# Fitting a nanobody to a DUF2344 domain

The surface we are looking at combines strands, loops and short helical stretches, with oily side chains lying among charged ones. It belongs to a DUF2344 domain-containing protein from Pseudothermotoga, and the binder covering it is a 126-residue nanobody. All structures and binding changes here come from computed predictions, and none is measured.

Here is the target: MFAIVRYKKYGLIRFLSAIETSNAIERNLRRSGLPLIMTEGFHQKVKVSYLDPVPTGVINLALYVRIAFKNKVEALNKLKRTSLCGLYPVKLWWTEMNMNRLVTSYEFRLIIPKSSVDISRYDEEKPLEVPEKRKYGLVKDFFHQVSFDFKGDFAVIKYLQPKDKMVHAKYLYESILNRRDGFLLIECTEAFCNERPLSEILEESSWDTEC

Here is the starting nanobody: DVQLVESGGGLVQAGGSLRLSCAASGFTFSNYTMYWGRQAPGKGREWVSGISPNSSIKAYASSVKGRFTISRDNAKNTLYLQMNNLKPEDTALYYCVKEDSIYDEDDDHPIPIFYWGQGTQVTVSS

In silico complex, binder last:
Amino acid sequence: MFAIVRYKKYGLIRFLSAIETSNAIERNLRRSGLPLIMTEGFHQKVKVSYLDPVPTGVINLALYVRIAFKNKVEALNKLKRTSLCGLYPVKLWWTEMNMNRLVTSYEFRLIIPKSSVDISRYDEEKPLEVPEKRKYGLVKDFFHQVSFDFKGDFAVIKYLQPKDKMVHAKYLYESILNRRDGFLLIECTEAFCNERPLSEILEESSWDTEC
Amino acid sequence: DVQLVESGGGLVQAGGSLRLSCAASGFTFSNYTMYWGRQAPGKGREWVSGISPNSSIKAYASSVKGRFTISRDNAKNTLYLQMNNLKPEDTALYYCVKEDSIYDEDDDHPIPIFYWGQGTQVTVSS
């Protein structure tokens, strides 16, 4: 049977690569003492699957992991106790769902000092070309539902990227930067199945939920 | 008020070493993740290294891994960066950076923010 666990990857841990992140999650799972299904072979691994990775340095608040279990147990608190600081399991759904077949896009949030940007320079019709990845089009083809908000001294820019059109966030923000006064912070905040958040679909389709 | 005062920069030959220090005040230093960042001429600010409150987790940019070592002394409220085998591309203004968070009532999680010092210049000649 399967569970899907939502992890948060934040703090210093956001700088781990996708491989380093998956290894850290597998260590968390192994240390938990949970009834996990393992792969076959000499170096057995926990049987897990992931959504698409985010770039190194991006905070991932929507790191969903699909885990194979021998049987249902109370799992989330055990995972929390063995978790690495900055890679923390926040919710678990008992479900047979394969999220990889459903997810179509990811939601992001760019946080940047208000003084660093001029949002009037945003042009969704600007050409976007990444020849080395054979991706061509306009900004609007890669960054959907772009919205601008301001919170204190920060601009908050929200957008969606289709999973088949993911490109570096620089192709969004470079044209609106006036100056580079600090770190550009990017968060992946949710995965979407068309217009619906994956967390909402999991709440509806799961036969049990742990918080 | 948060104060971060960097020191230890200077001119050094390629292959040389420097040790940067950051004196921190105005907050409980031992409770916060700290970073070194840098800005080379004509470039944006980039992260260099980070260290957790109790030093149990250290992270490095790929360009400095194996050459730079971050450390902290919580009793002295001081952050350090030992820089070995310096290269001309390491030439930059180096910043001490404090991570904090803002809680937004509309968010399910805190948004991290960063406080930057004034910086100390490191120049590596070839």

We number sequentially along each chain, without an antibody scheme. At the outset, the binder's first two binding loops, CDR1 and CDR2, gather around target Leu12. Its framework tryptophans lie against target Phe15 and Phe183, and its long third loop, CDR3, reaches target Arg109, Ile111 and Leu185. Each mutant is made from, and compared with, the best design so far, which we call the incumbent.

Mutant 1. We begin in CDR3 with Glu105Asp and Pro112Glu. The glutamate has no steady partner, while the proline rests on target Leu185. Set against the incumbent, this mutant is predicted to be a weaker binder. Asp105 also lacks a partner, and Glu112 lies against target Ile59 and Leu185. A charge among oily residues may be costly, as may losing proline's stiffness, though neither replacement is tested alone.

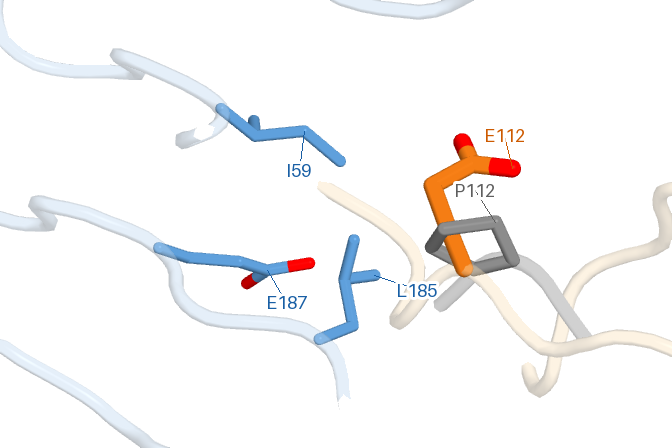
Pro112Glu is shown with the old side chain in gray, the new one in orange, and target Ile59, Leu185 and Glu187 in blue. Only one of the repeated predictions is pictured each time, with dashes for its possible hydrogen bonds; only those that persist from model to model count as bonds in the text.

Mutant 2. Asp107Leu replaces a CDR3 residue that forms a salt bridge with target Arg109. In predicted binding, it roughly matches the incumbent, which stays. The leucine only grazes target Ile111 and Val156, while binder Lys65 gains a salt bridge to target Glu20. Perhaps one ion pair makes up for the other.

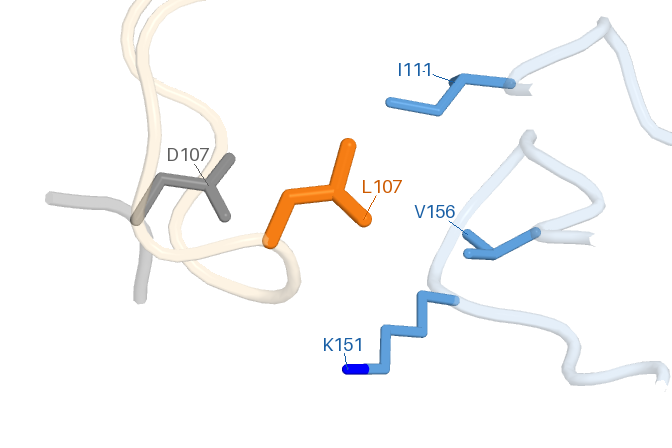
Asp107Leu appears near target Ile111, Lys151 and Val156, with the old binder laid onto the new pose.

Mutant 3. Now take Thr33Ile in CDR1 and Ser52Thr in CDR2. The original threonine sits against target Leu12, which the serine just brushes. The prediction is a weaker hit than the incumbent. Both new residues keep those contacts, but binder Ile57 loses target Leu12, and binder His109 picks up target Lys8. Extra bulk may disturb the fit around that leucine.

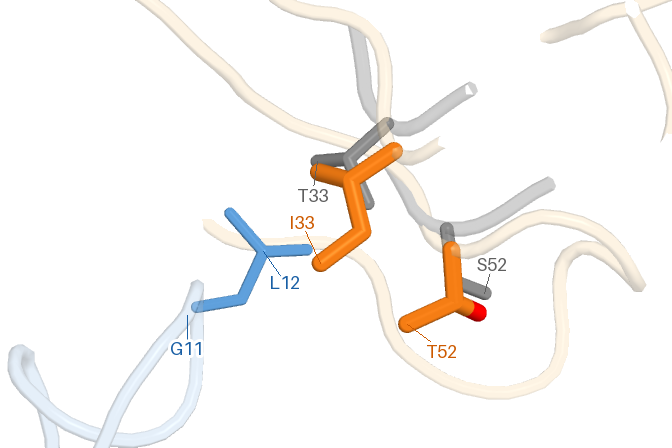
Thr33Ile and Ser52Thr are shown beside target Gly11 and Leu12.

Mutant 4. Thr33Lys and Tyr35Arg change CDR1 residues that both touch target Leu12, with the tyrosine also hydrogen-bonding to target Arg14. Should we make them, recognition is expected to deteriorate sharply. No reliable pose emerges, so we have no contacts to read. Long, positive side chains plausibly suit neither an oily leucine nor a nearby arginine.

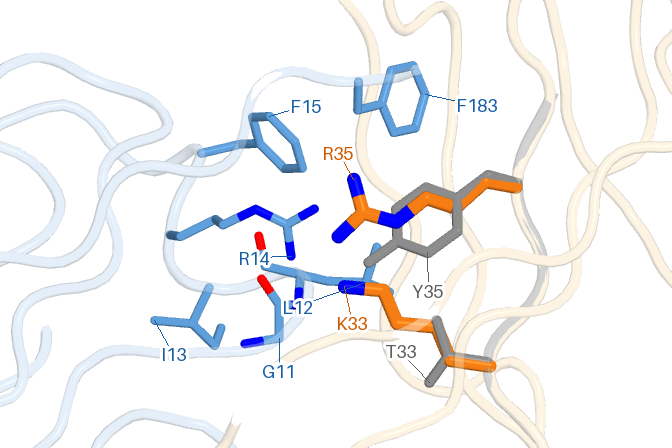
Thr33Lys and Tyr35Arg are laid onto the earlier pose, near target Leu12, Arg14, Phe15 and Phe183.

Mutant 5. Lys58Thr changes a CDR2 residue with no steady contact, and Asp107Tyr changes the salt-bridge partner of target Arg109. This mutant is modelled as an equivalent binder, so we keep the incumbent. Thr58 skims target Leu12, and Tyr107 lies against target Arg109. Binder Lys65 and Asp106 gain salt bridges to target Glu20 and Lys151, respectively, which may offset the one lost.

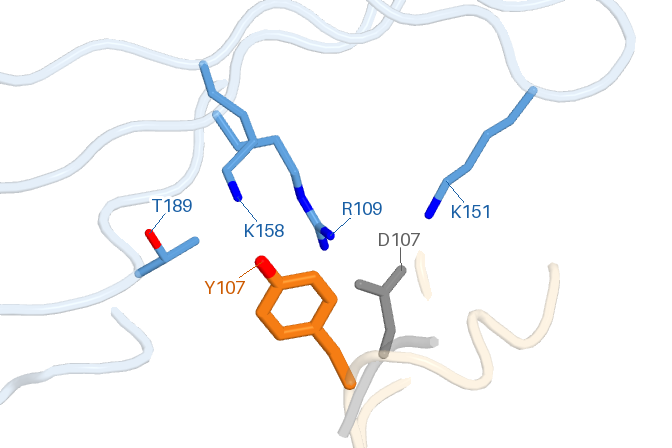
Asp107Tyr is shown with target Arg109, Lys151, Lys158 and Thr189.

Mutant 6. Gly50Trp and Ala59Asp replace small CDR2 residues, each in faint contact with target Leu12. The pair is predicted to underperform the incumbent by a wide margin. The binder cannot be placed with confidence. Tryptophan may be too large here, or aspartate too polar for the oily neighbourhood.

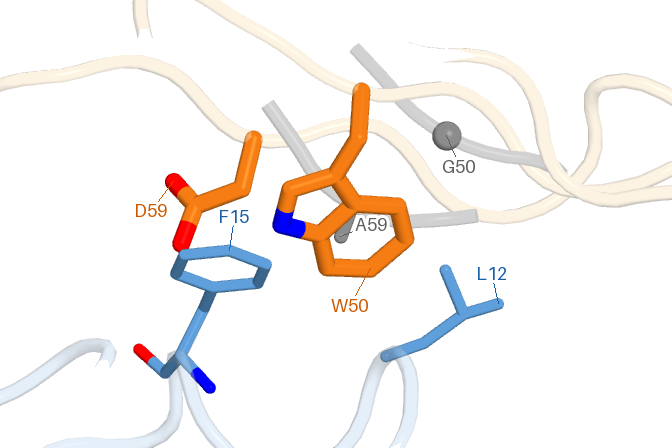
Gly50Trp and Ala59Asp appear beside target Leu12 and Phe15.

Mutant 7. In CDR3 we have Asp107Phe and His109Tyr. The aspartate pairs with target Arg109, while the histidine hydrogen-bonds to that arginine and touches target Leu61. The computed result is a stronger hit, and it becomes the incumbent. The pose shifts, and Phe107 meets target Ile111. Tyr109 lies against target Ile59, Leu61 and Glu187, hydrogen-bonding to the glutamate. Binder Tyr35 trades its bond to target Arg14 for contact with target Phe15, and binder Lys65 pairs with target Glu20. The new rings probably cover the oily strand surface better, but we cannot divide the credit.

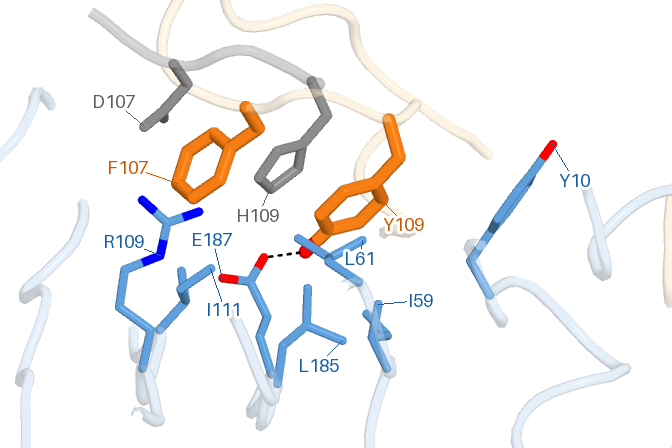
Asp107Phe and His109Tyr are shown with target Ile59, Leu61, Arg109, Ile111 and Glu187.

Mutant 8. Thr33Leu is a single replacement at a CDR1 position resting on target Leu12. If we make it, predicted recognition deteriorates. Leu33 keeps that contact and binder Tyr35 regains its bond to target Arg14, but binder Phe107 leaves target Ile111. A larger residue here may nudge the binder enough to loosen a distant contact.

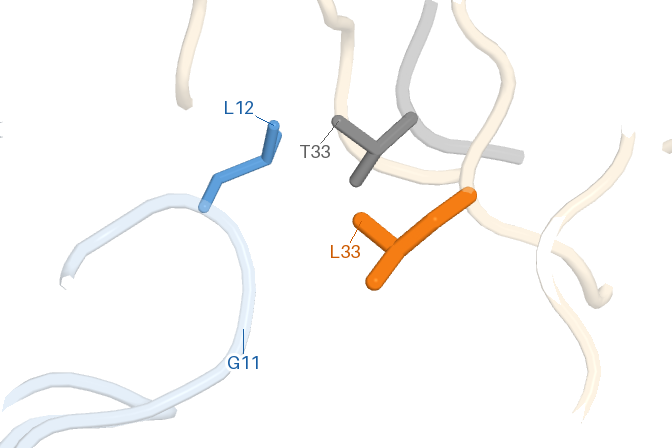
Thr33Leu is shown beside target Gly11 and Leu12.

Mutant 9. Gly50Lys in CDR2 comes with Ile111Val in CDR3. The old residues lightly touch target Leu12 and Leu185, respectively. Against the incumbent, this is predicted to be a far weaker binder. There is no trustworthy pose to inspect. Burying lysine near target Leu12 and Phe15 seems the likelier problem, although the valine may contribute.

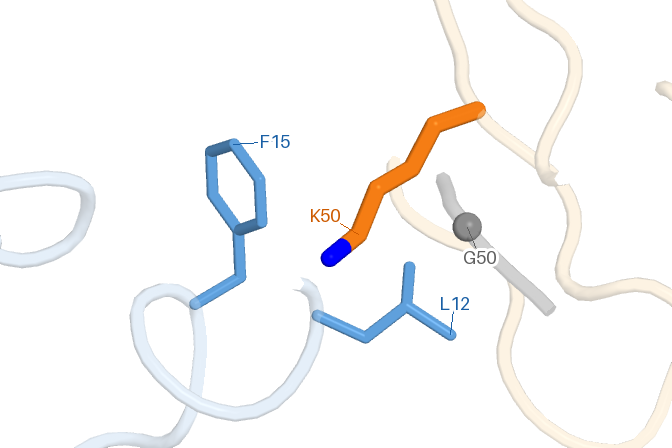
Gly50Lys appears with target Leu12 and Phe15.

Mutant 10. Ile51Tyr alters a CDR2 residue that grazes target Leu12, and Tyr109Asn replaces the ring against target Ile59, Leu61 and Glu187. In the prediction, this pair underperforms the incumbent. Tyr51 still only grazes its partner. Asn109 keeps target Leu61 and hydrogen-bonds to target Lys8, but loses the ring's other partners, probably because it is too short to span them.

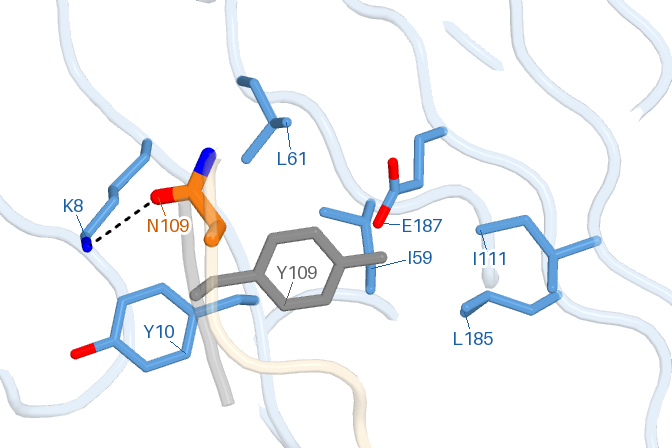
Tyr109Asn is shown among target Lys8, Tyr10, Ile59, Leu61 and Glu187.

Mutant 11. Next come Glu105Asp and Phe107Asp in CDR3. The glutamate has no regular contact, and the phenylalanine leans on target Ile111. We get a much weaker predicted hit. In a shifted pose, Asp105 hydrogen-bonds to target Tyr88 and Asp107 makes a backbone hydrogen bond with target Lys8, while binder Tyr109 loses its bond to target Glu187. The phenylalanine may help hold this version of the loop in place, though the effect of Glu105Asp cannot be separated.

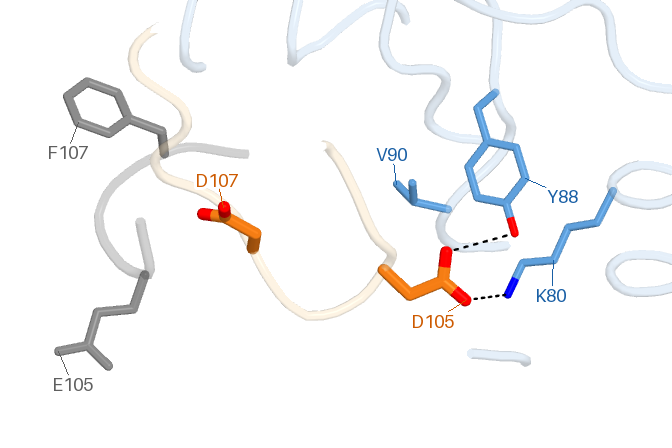
Glu105Asp and Phe107Asp appear near target Lys80, Tyr88 and Val90, with the old binder laid onto the new pose.

Mutant 12. Gly50Ile changes the CDR2 glycine that brushes target Leu12, and Phe114Met changes a CDR3 ring on target Phe183. Should both be made, recognition is expected to continue about unaltered, and the incumbent stays. Ile50 settles against target Leu12 and Phe15, whereas Met114 merely skims target Arg14. Binder Thr33 and Tyr35 lose their hold on target Leu12. Gains and losses may be cancelling.

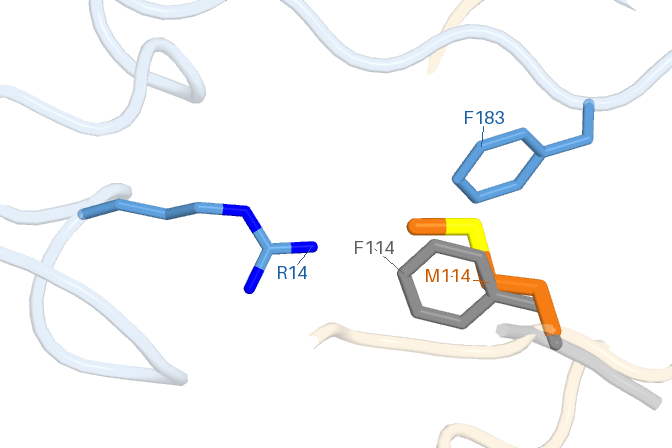
Phe114Met is shown with target Arg14 and Phe183.

Mutant 13. Tyr109Asn now comes with Ile113Tyr, also in CDR3. The old tyrosine covers target Ile59, Leu61 and Glu187, while the isoleucine has no steady partner. This mutant is computed to bind more weakly than the incumbent. The pose moves, leaving Asn109 on target Leu61 with a backbone hydrogen bond to target Arg109, and Tyr113 finds no lasting contact. Both mutants carrying Asn109 fall behind, which suggests that the ring matters.

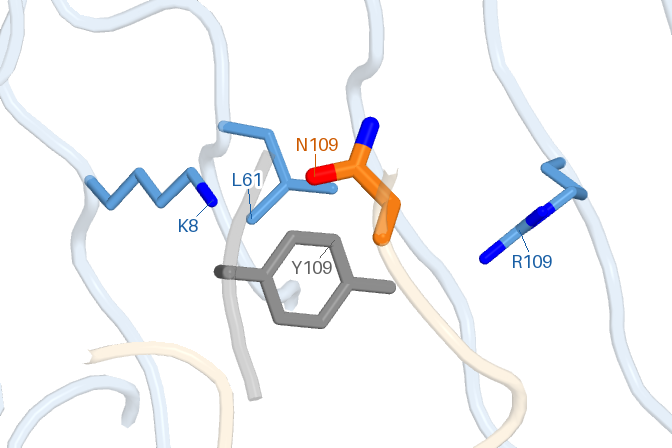
Tyr109Asn appears with target Lys8, Leu61 and Arg109, with the old binder laid onto the new pose.

Mutant 14. Thr33Phe puts a ring where the CDR1 threonine meets target Leu12. Its predicted standing is far below the incumbent's. No dependable pose is found. Taken with the isoleucine, lysine and leucine mutants, this suggests that position 33 has little room to spare.

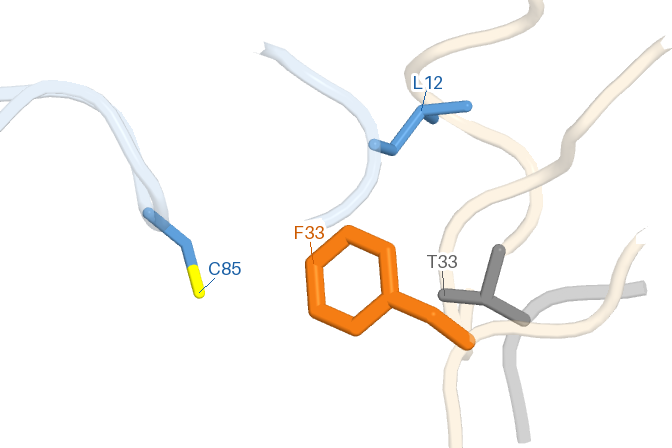
Thr33Phe is shown near target Leu12 and Cys85.

Mutant 15. Phe114Trp enlarges the CDR3 ring resting on target Phe183. This is a stronger predicted hit, and we carry it forward as the incumbent. Trp114 touches both target Phe183 and Leu185, although binder Asp106 loses target Lys151. The replacement stands alone, so it earns the credit, probably by covering more hydrophobic surface.

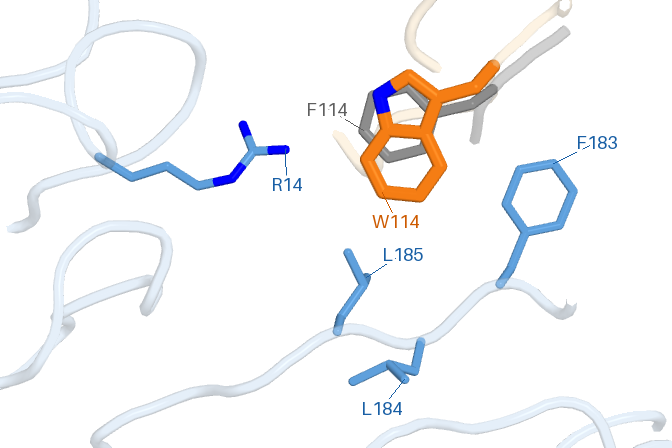
Phe114Trp appears with target Arg14, Phe183, Leu184 and Leu185.

Mutant 16. Asp108Asn removes the charge from a CDR3 residue that makes a backbone hydrogen bond with target Lys8. With this replacement, recognition is predicted to deteriorate greatly. The hydrogen bond survives. Binder Ala59 loses target Phe15 and binder Trp114 loses target Leu185, while binder Phe107 gains target Arg109. Attraction to the lysine may matter, but the contacts do not readily explain so large a drop.

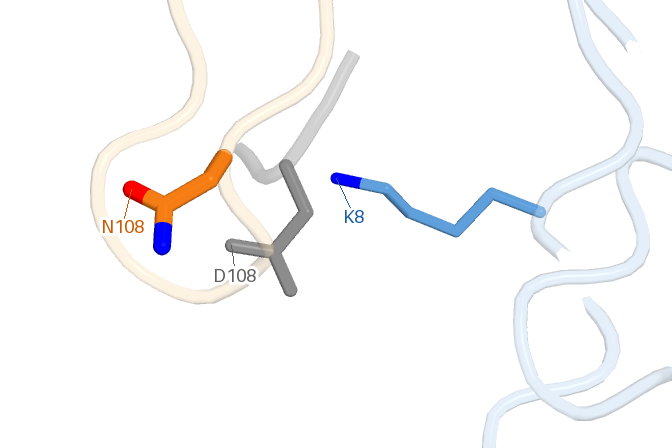
Asp108Asn is shown beside target Lys8.

Mutant 17. Tyr35Ile replaces the CDR1 ring on target Leu12 and Phe15, and Gly50Ile replaces the CDR2 glycine grazing target Leu12. Set against the incumbent, this mutant is a stronger predicted binder, and it takes over. Ile35 meets target Phe183, and Ile50 covers target Phe15. Binder Trp47, Ser52 and Val97 gain target Thr56, Leu12 and Phe183, respectively, while binder Trp114 loses target Leu185 and binder Lys65 loses its salt bridge. Shrinking one side chain may make room for enlarging the other, but neither replacement is isolated.

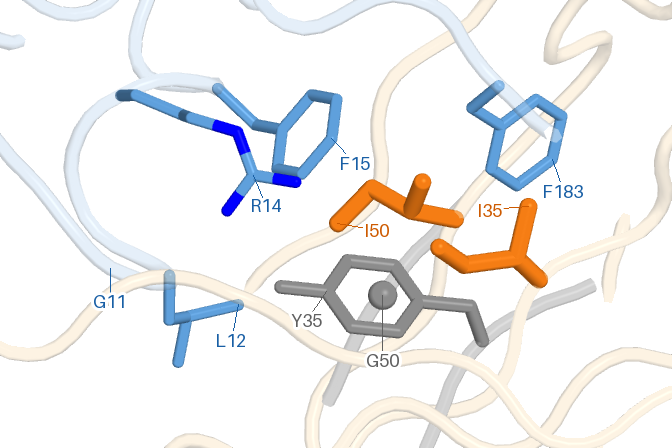
Tyr35Ile and Gly50Ile are shown with target Leu12, Arg14, Phe15 and Phe183.

That incumbent is our overall best. It carries Tyr35Ile, Gly50Ile, Asp107Phe, His109Tyr and Phe114Trp, and is predicted to bind far better than the starting design, with a confidently modelled interface.

Here is its sequence: DVQLVESGGGLVQAGGSLRLSCAASGFTFSNYTMIWGRQAPGKGREWVSIISPNSSIKAYASSVKGRFTISRDNAKNTLYLQMNNLKPEDTALYYCVKEDSIYDEDFDYPIPIWYWGQGTQVTVSS

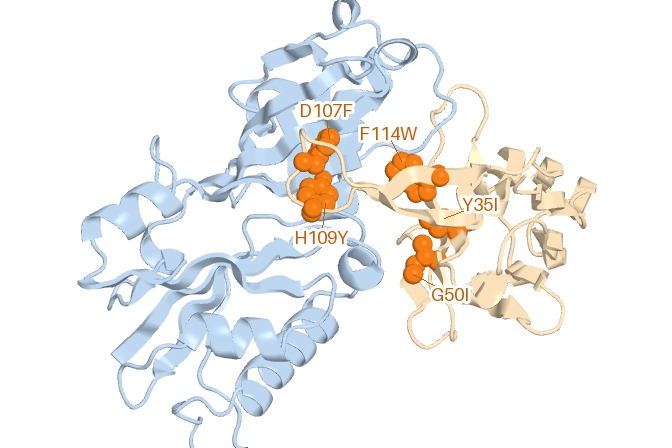
The whole final complex shows the target in pale blue and the binder in pale orange, with side chains that differ from the start as orange spheres.

So what does this target want from a binder? The predictions favor well-fitted hydrophobic side chains over target Leu12, Phe15 and Phe183. On the binder, that means a small threonine at 33, isoleucines together at 35 and 50, and tryptophan at 114, supported by framework Trp47 and Trp116.

Along the target's strands, they favor binder Phe107 on target Ile111, together with binder Tyr109, which offers a ring to target Tyr10, Ile59 and Leu61 and a hydrogen bond to target Glu187. They also favor keeping binder Asp108 beside target Lys8 and, less certainly, binder Pro112 on target Leu185. Binder Glu99 pairs with target Arg14 and binder Arg45 holds the loop at target Asp181, although no mutant tests either.

The predictions argue against extra bulk at binder position 33, a short polar residue at 109, and a neutral amide at 108. From paired replacements, they also caution against tryptophan at 50 and against charges at 33, 35, 50, 59 or 112, where the binder faces the target's oily patches.